Researcher: The binder, an antibody Fv, covers a patch on a bacterial type II toxin-antitoxin system toxin of the PemK/MazF family, where helices, a strand and loops present several glutamates alongside small nonpolar side chains. Numbering runs sequentially along each chain.

The target: MPRRHRTLISRGEIWDADIPGVGKHPVVVITRDSALTLVTSVVCVLITSSVHGHVAEVEVGREEGLDRASSANCDNIFTLPKTVLTRRRGRLGPSKSVELDRALMVALGLA

The starting heavy and light chains: VH: QITLKESGPTLVKPTQTLTLTCTVSGFSLEDYSVHWIRQPPGKALEWLGVIRLSGITLYNAAFMSRLTITKDNSKNQVVLTMNNMDPVDTATYYCARNMKGHYFLSYWGQGTLVTVSS VL: DIQMTQSPSSLSASVGDRVTITCKASQDIYRLLAWYQQKPGKAPKLLIYDASNRYTGVPDRFSGSGYGTDFTFTISSLQPEDIATYFCQQGLSNPGTFGQGTKLEIK

Folding the sequences together gives this model.
């Protein structure tokens, strides 16, 4: 059988995750790139189909690999083992990556 | 082929309400944002607002009190409504779609000139 | 709102000249800046995105640079078909504000 390649994970990528006690949901990876090859767990933001337009939300959709208009709610932060990330759906583009950074600052009271 | 086309009246009287329709083709309004921009004759581009793929709208504060943007995904239409028109609102009105992964505007309609006069 | 100040407001140059237009943002916009060309009677066309990347089909003579608040757009060798007004736009936040434009004429 061919050897499976290790999947590289980058900040801003969107993955399906099997979240313990919650179920299968898409997430966006927010762990800094410099740590991602060194750690066994990653920090993520939950993506849901509930879109409210709040300052702590980043709107995502088919451009990012989702099936419908969704939001990354930066008030919902998890640390997840890399092993629960099952499929890469896509990634944030440059504008939404900056928007994510600002939304995280708001959610965490850092701005 | 991605296209956008503005349609509506070309002449309105002061105080009347302007309604413009942007009809799109070659992409889904469920996937992309559509922006409205205007340009008074010989002057700079003015961003008016956006309706995002989710239906969330954002407006330029200068126009927020009299501006509404709506859409119908199934009809491929985005509608701009601007109340209480004044001669200073005479401009060419454009609708435009964002570039994939950016908020920059890679596809523009041809524009429609709206003249506001008695 | 983020203000975009463009200079000069107009200029006149000869075919073959190097033309430089600048745009200054009122706050840090990172590299999130676009340049548009608008020919008379036509809708704007996107030329440069993310400060320095040429959009599809844009000739090599058009270029952009900058980061933060100070941005430059350059036409390396002006051609007759480049008569237009050029606009910058910030892509960081809504409203996506435009510069006031630079009207380019050819002698």
């Amino acid at each position: 059988m061919p050897r499976r390649h290790r999947t590289l994970i980058s900040r801003g990528e969107i993955w399906d995750a099997d979240i313990p006690g919650v179920g299968k949901h898409p997430v966006v990876v927010i762990t800094r790139d410099s740590a991602l090859t060194l750690v066994t767990s990653v920090v993520c933001v939950l993506i849901t189909s509930s879109v409210h337009g709040h300052v702590a939300e980043v709107e995502v959709g088919r451009e990012e690999g989702l099936d419908r208009a969704s939001s990354a709610n930066c008030d919902n932060i998890f640390t997840l083992p890399k092993t629960v990330l099952t499929r890469r759906r896509g990634r944030l583009g440059p504008s939404k990556s900056v928007e994510l950074d600002r939304a995280l600052m708001v959610a965490l009271g850092l701005a | 082929q991605i296209t956008l086309k503005e349609s509506g009246p070309t002449l309105v009287k002061p105080t009347q309400t302007l309604t413009l329709t942007c009809t799109v083709s070659g992409f889904s309004l469920e996937d992309y944002s559509v922006h409205w921009i205007r340009q008074p004759p010989g002057k700079a581009l003015e961003w008016l607002g956006v309706i995002r793929l989710s239906g969330i709208t954002l407006y330029n504060a200068a126009f927020m009190s009299r501006l509404t943007i709506t859409k119908d995904n199934s009809k491929n239409q985005v509608v701009l409504t601007m109340n209480n028109m004044d001669p200073v609102d005479t401009a060419t009105y454009y609708c435009a779609r964002n570039m994939k992964g950016h908020y920059f505007l890679s596809y523009w309609g041809q524009g429609t000139l709206v003249t506001v006069s008695s | 709102d983020i203000q975009m100040t463009q200079s000069p407001s107009s200029l006149s140059a000869s075919v073959g000249d190097r033309v430089t237009i600048t745009c200054k943002a009122s706050q840090d916009i990172y590299r999130l800046l676009a340049w548009y060309q608008q020919k008379p009677g036509k809708a704007p066309k996107l030329l440069i995105y993310d400060a320095s990347n040429r959009y599809t089909g844009v000739p090599d003579r058009f270029s952009g640079s900058g980061y933060g608040t100070d941005f430059t757009f350059t036409i390396s060798s002006l051609q007759p078909e480049d008569i237009a007004t050029y606009f910058c736009q910030q892509g960081l936040s809504n409203p996506g504000t435009f510069g006031q434009g630079t009207k380019l004429e050819i002698k």

Modeller: Every structure and binding verdict here is a computed prediction, with nothing measured. Each substitution is compared with the parent sequence, the best design so far.

Researcher: Heavy Tyr103, in CDR-H3, lies against target Ser95 and Lys96 and hydrogen-bonds to Glu99. How does heavy p.Tyr103Val bind compared with the parent sequence?

Modeller: It is predicted to bind more weakly. No reliable pose emerges, but valine presumably lacks both the reach and the hydroxyl for those contacts.

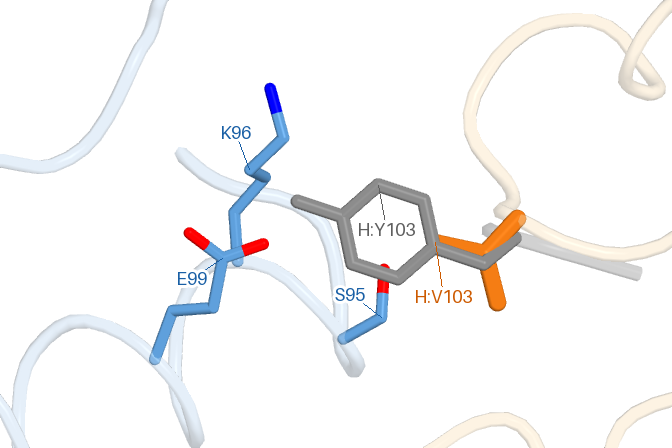
Heavy p.Tyr103Val, with the old side chain gray, the new one orange, and target Ser95, Lys96 and Glu99 blue. In every panel, a dashed line is a polar contact in that particular model; the description keeps to bonds found in a majority of the models.

Researcher: Heavy Leu53, in CDR-H2, rests on target Glu59 and Ala69. Is heavy p.Leu53Gly a gain or a loss?

Modeller: A predicted loss. The variant's placement is uncertain, though removing the side chain probably costs packing and loosens the loop.

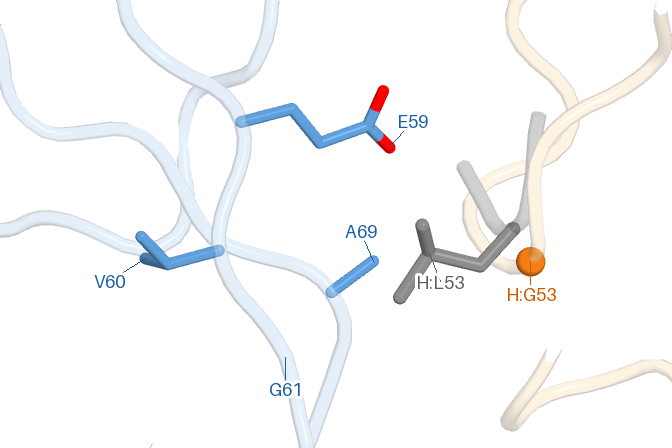
Heavy p.Leu53Gly, overlaid on the parent's pose, with target Glu59 and Ala69.

Researcher: Heavy His102, in CDR-H3, sits against target Pro94. Does heavy p.His102Met help or harm?

Modeller: It harms predicted binding, and the new contacts are unresolved. A flexible chain may cover proline less well than a flat ring does.

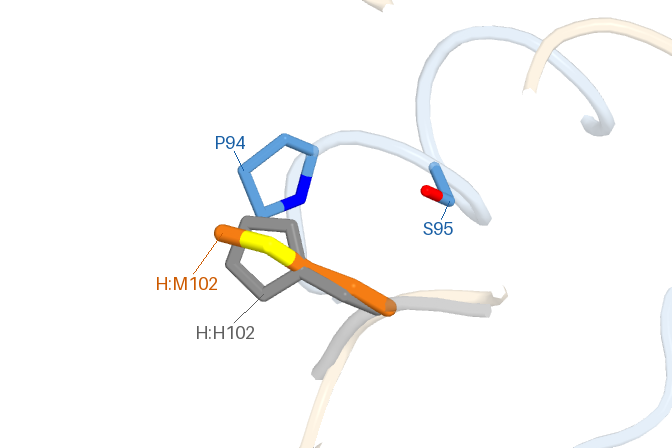
Heavy p.His102Met beside target Pro94 and Ser95.

Researcher: Describe binding with heavy p.Leu53Asn, which replaces the leucine touching target Glu59 and Ala69.

Modeller: It is expected to be weaker than the parent's, with no dependable pose. Asparagine is near leucine in size but polar, suggesting that nonpolar surface matters here.

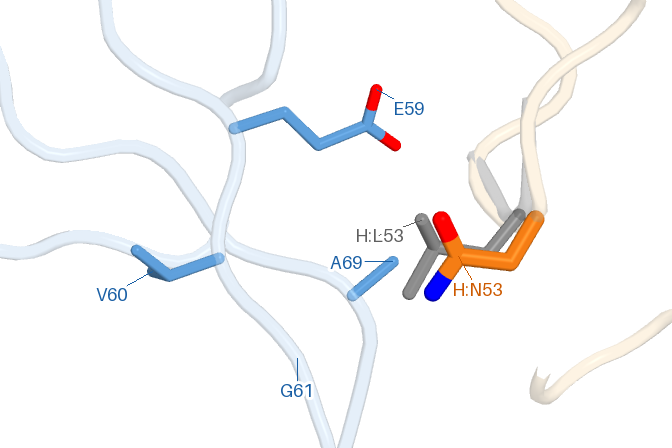
Heavy p.Leu53Asn with target Glu59, Val60, Gly61 and Ala69.

Researcher: Heavy Ile56, in CDR-H2, touches target Gly53. Is heavy p.Ile56Leu a gain or a loss?

Modeller: A loss, as modelled. The geometry is unsettled, but since both residues are nonpolar and equally large, isoleucine's branching may fit this target loop better.

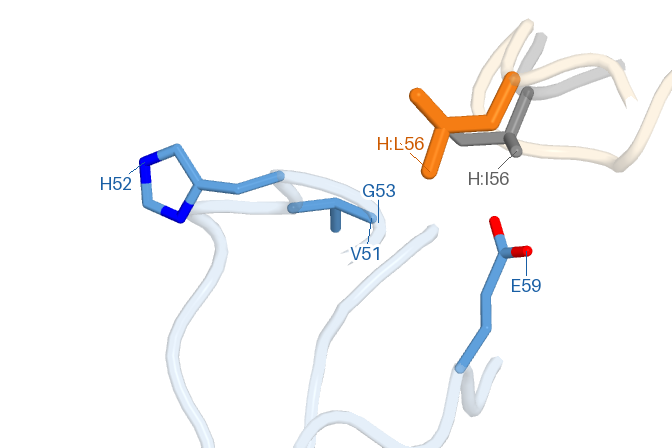
Heavy p.Ile56Leu near target Val51, His52 and Gly53.

Researcher: Heavy Lys100, in CDR-H3, leans on target Glu63. Tell me whether heavy p.Lys100Gly helps or harms.

Modeller: It harms, by prediction, and yields no trustworthy pose. Having no side chain, glycine may leave the loop too flexible.

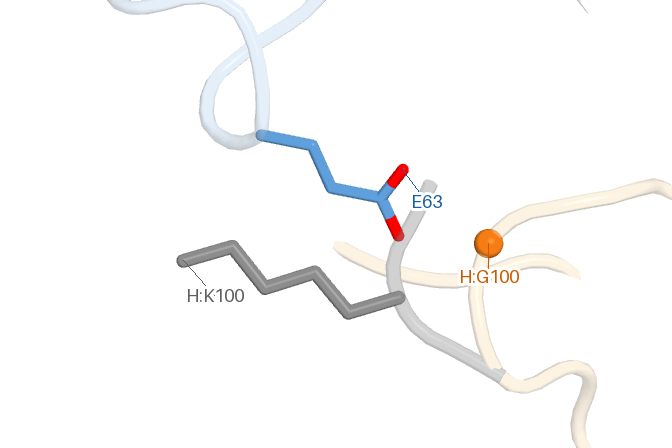
Heavy p.Lys100Gly, overlaid on the parent's pose, with target Glu63.

Researcher: Heavy Arg52, in CDR-H2, contacts target Glu59 and forms a salt bridge with Glu99. How does heavy p.Arg52Asn compare?

Modeller: Its computed binding is weaker. Its contacts cannot be assigned, but a short, neutral side chain is probably a poor replacement for a long, positive one near two glutamates.

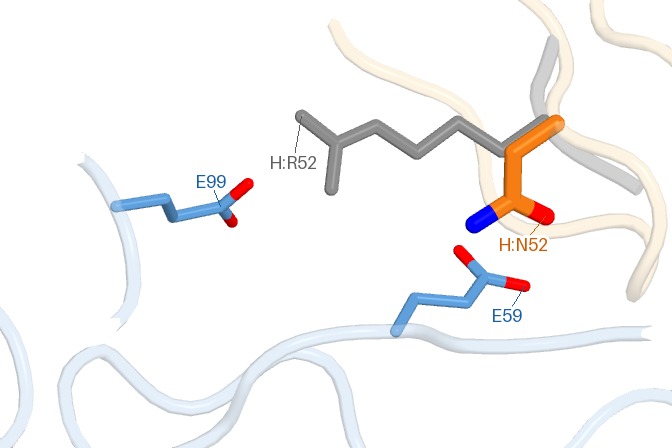
Heavy p.Arg52Asn, overlaid on the parent's pose, with target Glu59 and Glu99.

Researcher: Heavy p.His102Tyr replaces the histidine against target Pro94. Is that a gain or a loss?

Modeller: A large predicted gain, and this variant becomes the parent sequence. Tyrosine still rests on Pro94, while heavy Gly101 and Tyr103 gain backbone hydrogen bonds to target Ser95. Aromatic faces pair well with proline rings, so the larger ring may seat CDR-H3 where its backbone can make those bonds.

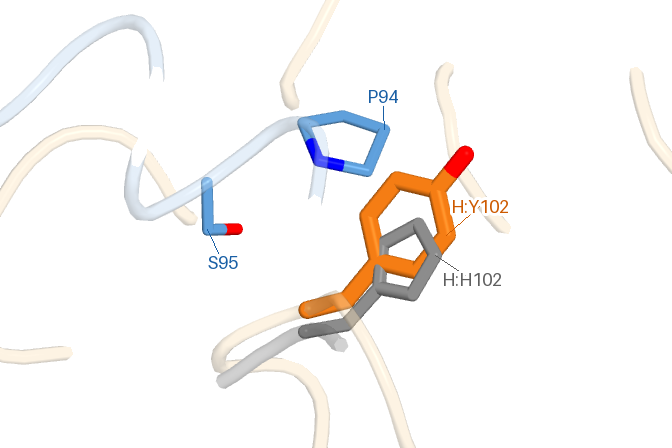
Heavy p.His102Tyr beside target Pro94 and Ser95.

Researcher: Heavy Tyr103 now touches target Ser95, Lys96 and Glu99, with a backbone hydrogen bond to Ser95 and another hydrogen bond to Glu99. Does heavy p.Tyr103Met help or harm?

Modeller: It greatly harms modelled binding, leaving no clear pose. Methionine has length but neither ring nor hydroxyl, so nonpolar bulk alone seems insufficient against this helix.

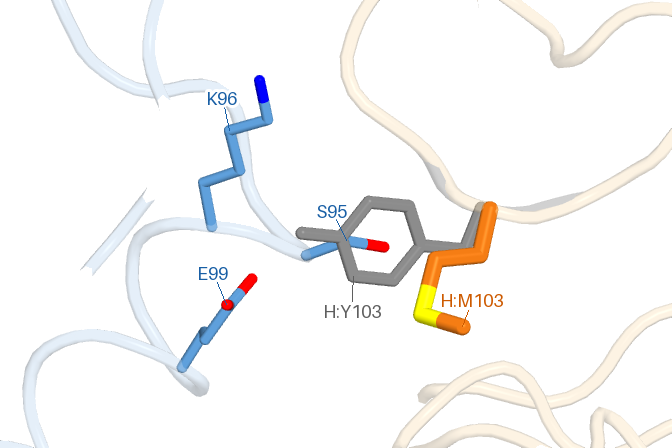
Heavy p.Tyr103Met with target Ser95, Lys96 and Glu99.

Researcher: Heavy p.Tyr102Asn replaces the tyrosine on target Pro94. How does it bind relative to the parent sequence?

Modeller: Far more weakly, the prediction says. Its placement is uncertain, but a small polar amide probably offers the proline too little surface.

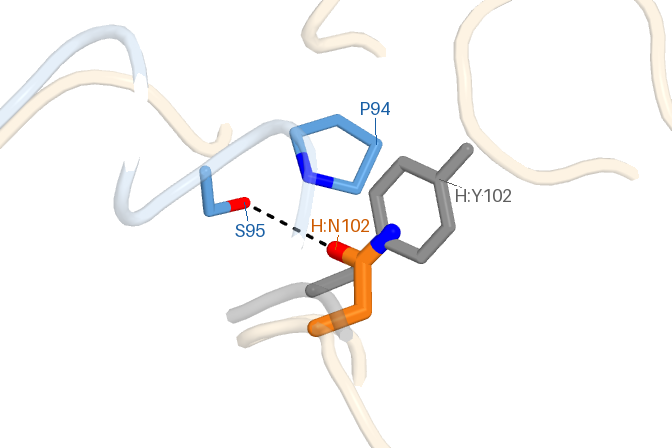
Heavy p.Tyr102Asn beside target Pro94 and Ser95.

Researcher: In this parent sequence, heavy Arg52 touches target Glu59 without a steady salt bridge to Glu99. Is heavy p.Arg52Met a gain or a loss?

Modeller: A computed loss. Methionine keeps the Glu59 contact. Heavy Leu53 gains a backbone hydrogen bond to target Glu59 but leaves Ala69, and heavy Ile56 reaches target Val51. Losing positive charge beside an acidic surface may outweigh those additions.

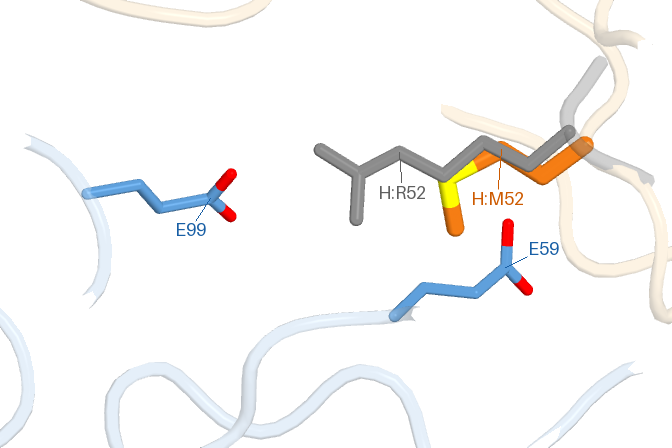
Heavy p.Arg52Met with target Glu59 and Glu99.

Researcher: Does heavy p.Arg52Leu, replacing the same arginine on target Glu59, help or harm?

Modeller: It is predicted to harm binding severely. Leucine also touches Glu59, and heavy Leu53 and Ile56 make the same new contacts as in the methionine trial. Lost charge is again plausible, though the contacts do not explain why leucine fares worse.

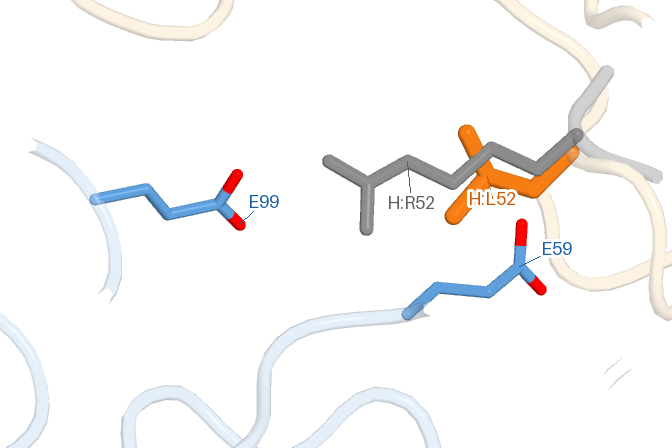
Heavy p.Arg52Leu with target Glu59 and Glu99.

Researcher: Heavy p.Tyr103Thr replaces the tyrosine spanning target Ser95, Lys96 and Glu99. Describe its binding.

Modeller: It is modelled as much weaker than the parent's. Threonine retains the backbone hydrogen bond to Ser95 but loses the packing and the bond to Glu99. Its hydroxyl probably sits too near the backbone to stand in for tyrosine's.

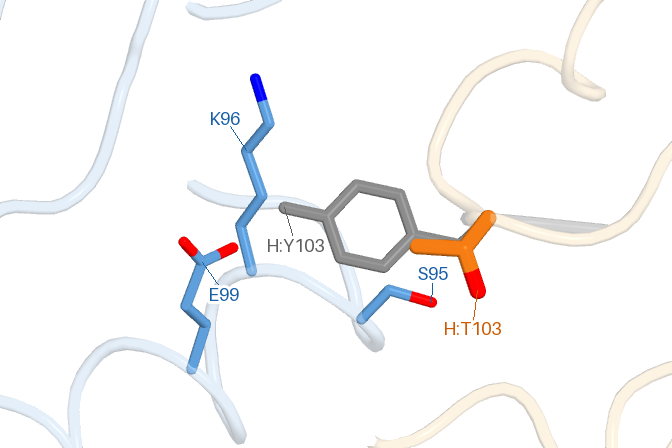
Heavy p.Tyr103Thr with target Ser95, Lys96 and Glu99.

Researcher: Heavy p.Lys100Glu replaces the lysine against target Glu63. Gain or loss?

Modeller: Neither; the prediction is a wash, so lysine stays. Glutamate only grazes Glu63. Tolerating a reversed charge suggests that the glycine trial reflects loop flexibility more than lost attraction.

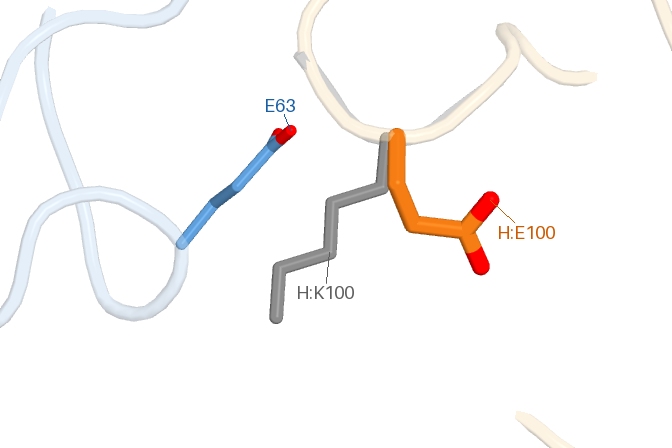
Heavy p.Lys100Glu beside target Glu63.

Researcher: Light Leu92, in CDR-L3, meets target Val98 and Arg102. Does light p.Leu92Ile help or harm?

Modeller: It helps predicted binding and joins heavy p.His102Tyr in the parent sequence. Isoleucine touches the same residues, so the contacts alone do not explain the gain. Branching nearer the backbone may fit the helix more snugly.

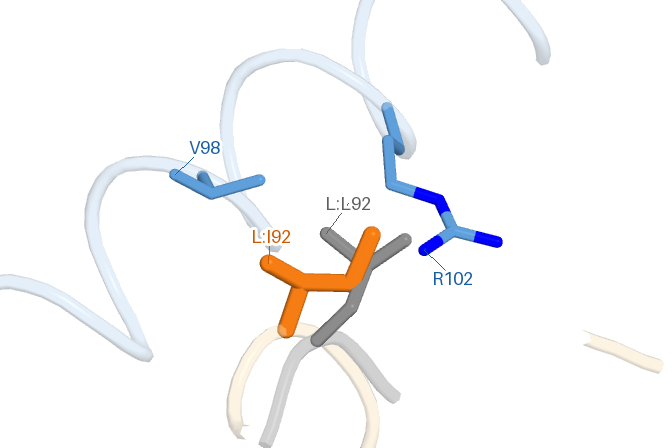
Light p.Leu92Ile with target Val98 and Arg102.

Researcher: Light Pro95, in CDR-L3, has no consistent contact with the target. How does light p.Pro95His compare?

Modeller: It is expected to bind about as the parent does, and is not kept. Histidine makes no lasting contact either. Heavy Arg52 gains a salt bridge and heavy Ser54 a backbone hydrogen bond, both to target Glu59, and light Leu32 reaches target Ser95, all without evident benefit.

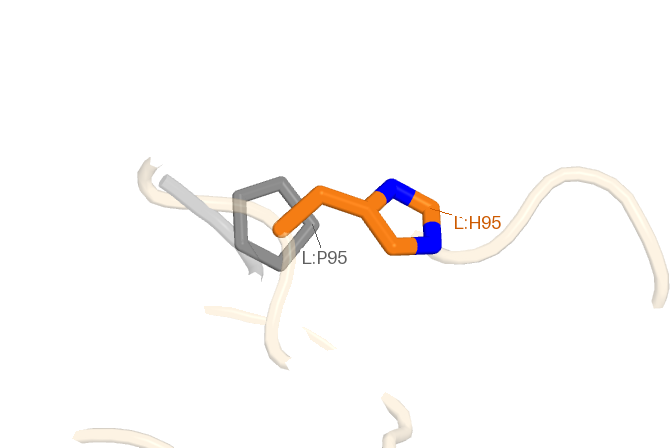
Light p.Pro95His, with no target residue close enough to draw.

Researcher: Heavy Ser106, in CDR-H3, does not steadily touch the target. Is heavy p.Ser106Ala a gain or a loss?

Modeller: Neither, as computed, so serine remains. Alanine also stays out of regular contact, suggesting that the hydroxyl contributes little.

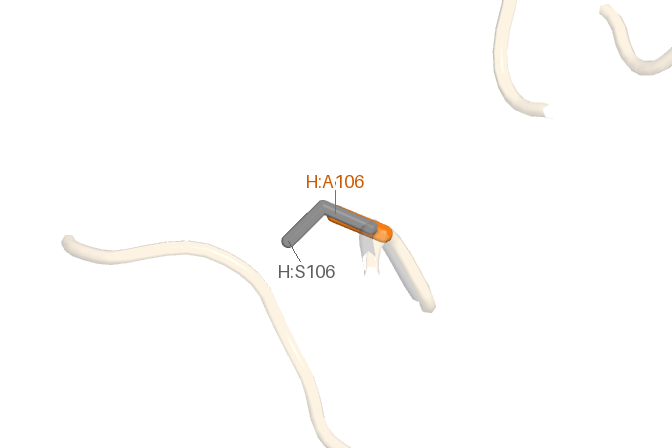
Heavy p.Ser106Ala, with no target residue near enough to show.

Researcher: Heavy p.Lys100Arg replaces the lysine resting on target Glu63. Does it help or harm?

Modeller: Neither, really, in the prediction, and lysine is retained. Arginine preserves the contact, and its broader charged group apparently adds nothing.

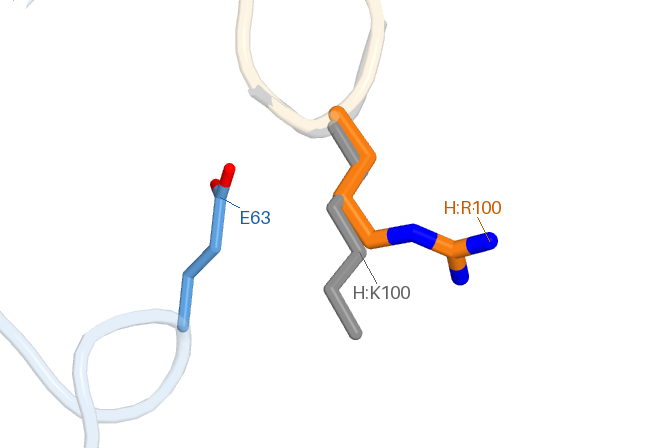
Heavy p.Lys100Arg beside target Glu63.

Researcher: Which design ranks best overall?

Modeller: The one carrying heavy p.His102Tyr/light p.Leu92Ile. It is predicted to bind far better than the start, with a confidently modelled interface.

Its sequence: VH: QITLKESGPTLVKPTQTLTLTCTVSGFSLEDYSVHWIRQPPGKALEWLGVIRLSGITLYNAAFMSRLTITKDNSKNQVVLTMNNMDPVDTATYYCARNMKGYYFLSYWGQGTLVTVSS VL: DIQMTQSPSSLSASVGDRVTITCKASQDIYRLLAWYQQKPGKAPKLLIYDASNRYTGVPDRFSGSGYGTDFTFTISSLQPEDIATYFCQQGISNPGTFGQGTKLEIK

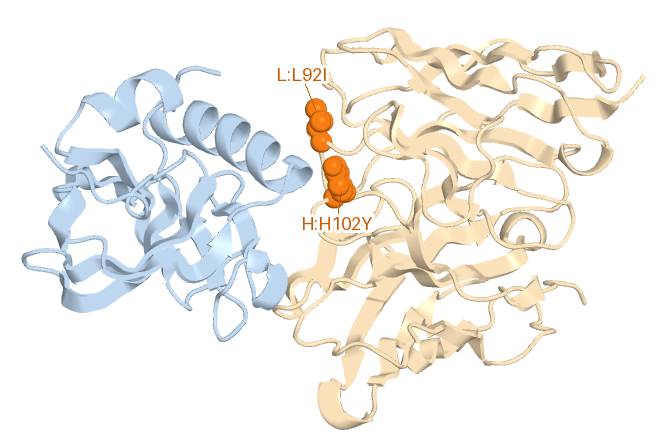
The whole final complex, with the target pale blue, the binder pale orange, and side chains differing from the start as orange spheres.

Researcher: What does this target want from a binder?

Modeller: The predictions favor two tyrosines in CDR-H3: heavy Tyr102 on target Pro94, and heavy Tyr103 along target Ser95 and Lys96, hydrogen-bonded to Glu99. Near target Glu59 they favor long, positive heavy Arg52 and nonpolar heavy Leu53. Isoleucine is preferred to leucine both at heavy 56, against the target loop from Val51 to Gly53, and at light 92, against target Val98 and Arg102. Heavy Asp31 forms a salt bridge with target Arg62, and light Tyr30 and Leu32 cover target Val98, though no trial tests them.

Heavy 100 accepts lysine, arginine or glutamate, and the substitutions at light 95 and heavy 106 matter little. The predictions argue against glycine at heavy 53 or 100, asparagine at heavy 53, neutral replacements for heavy Arg52, and giving up the aromatic ring at heavy 102 or 103.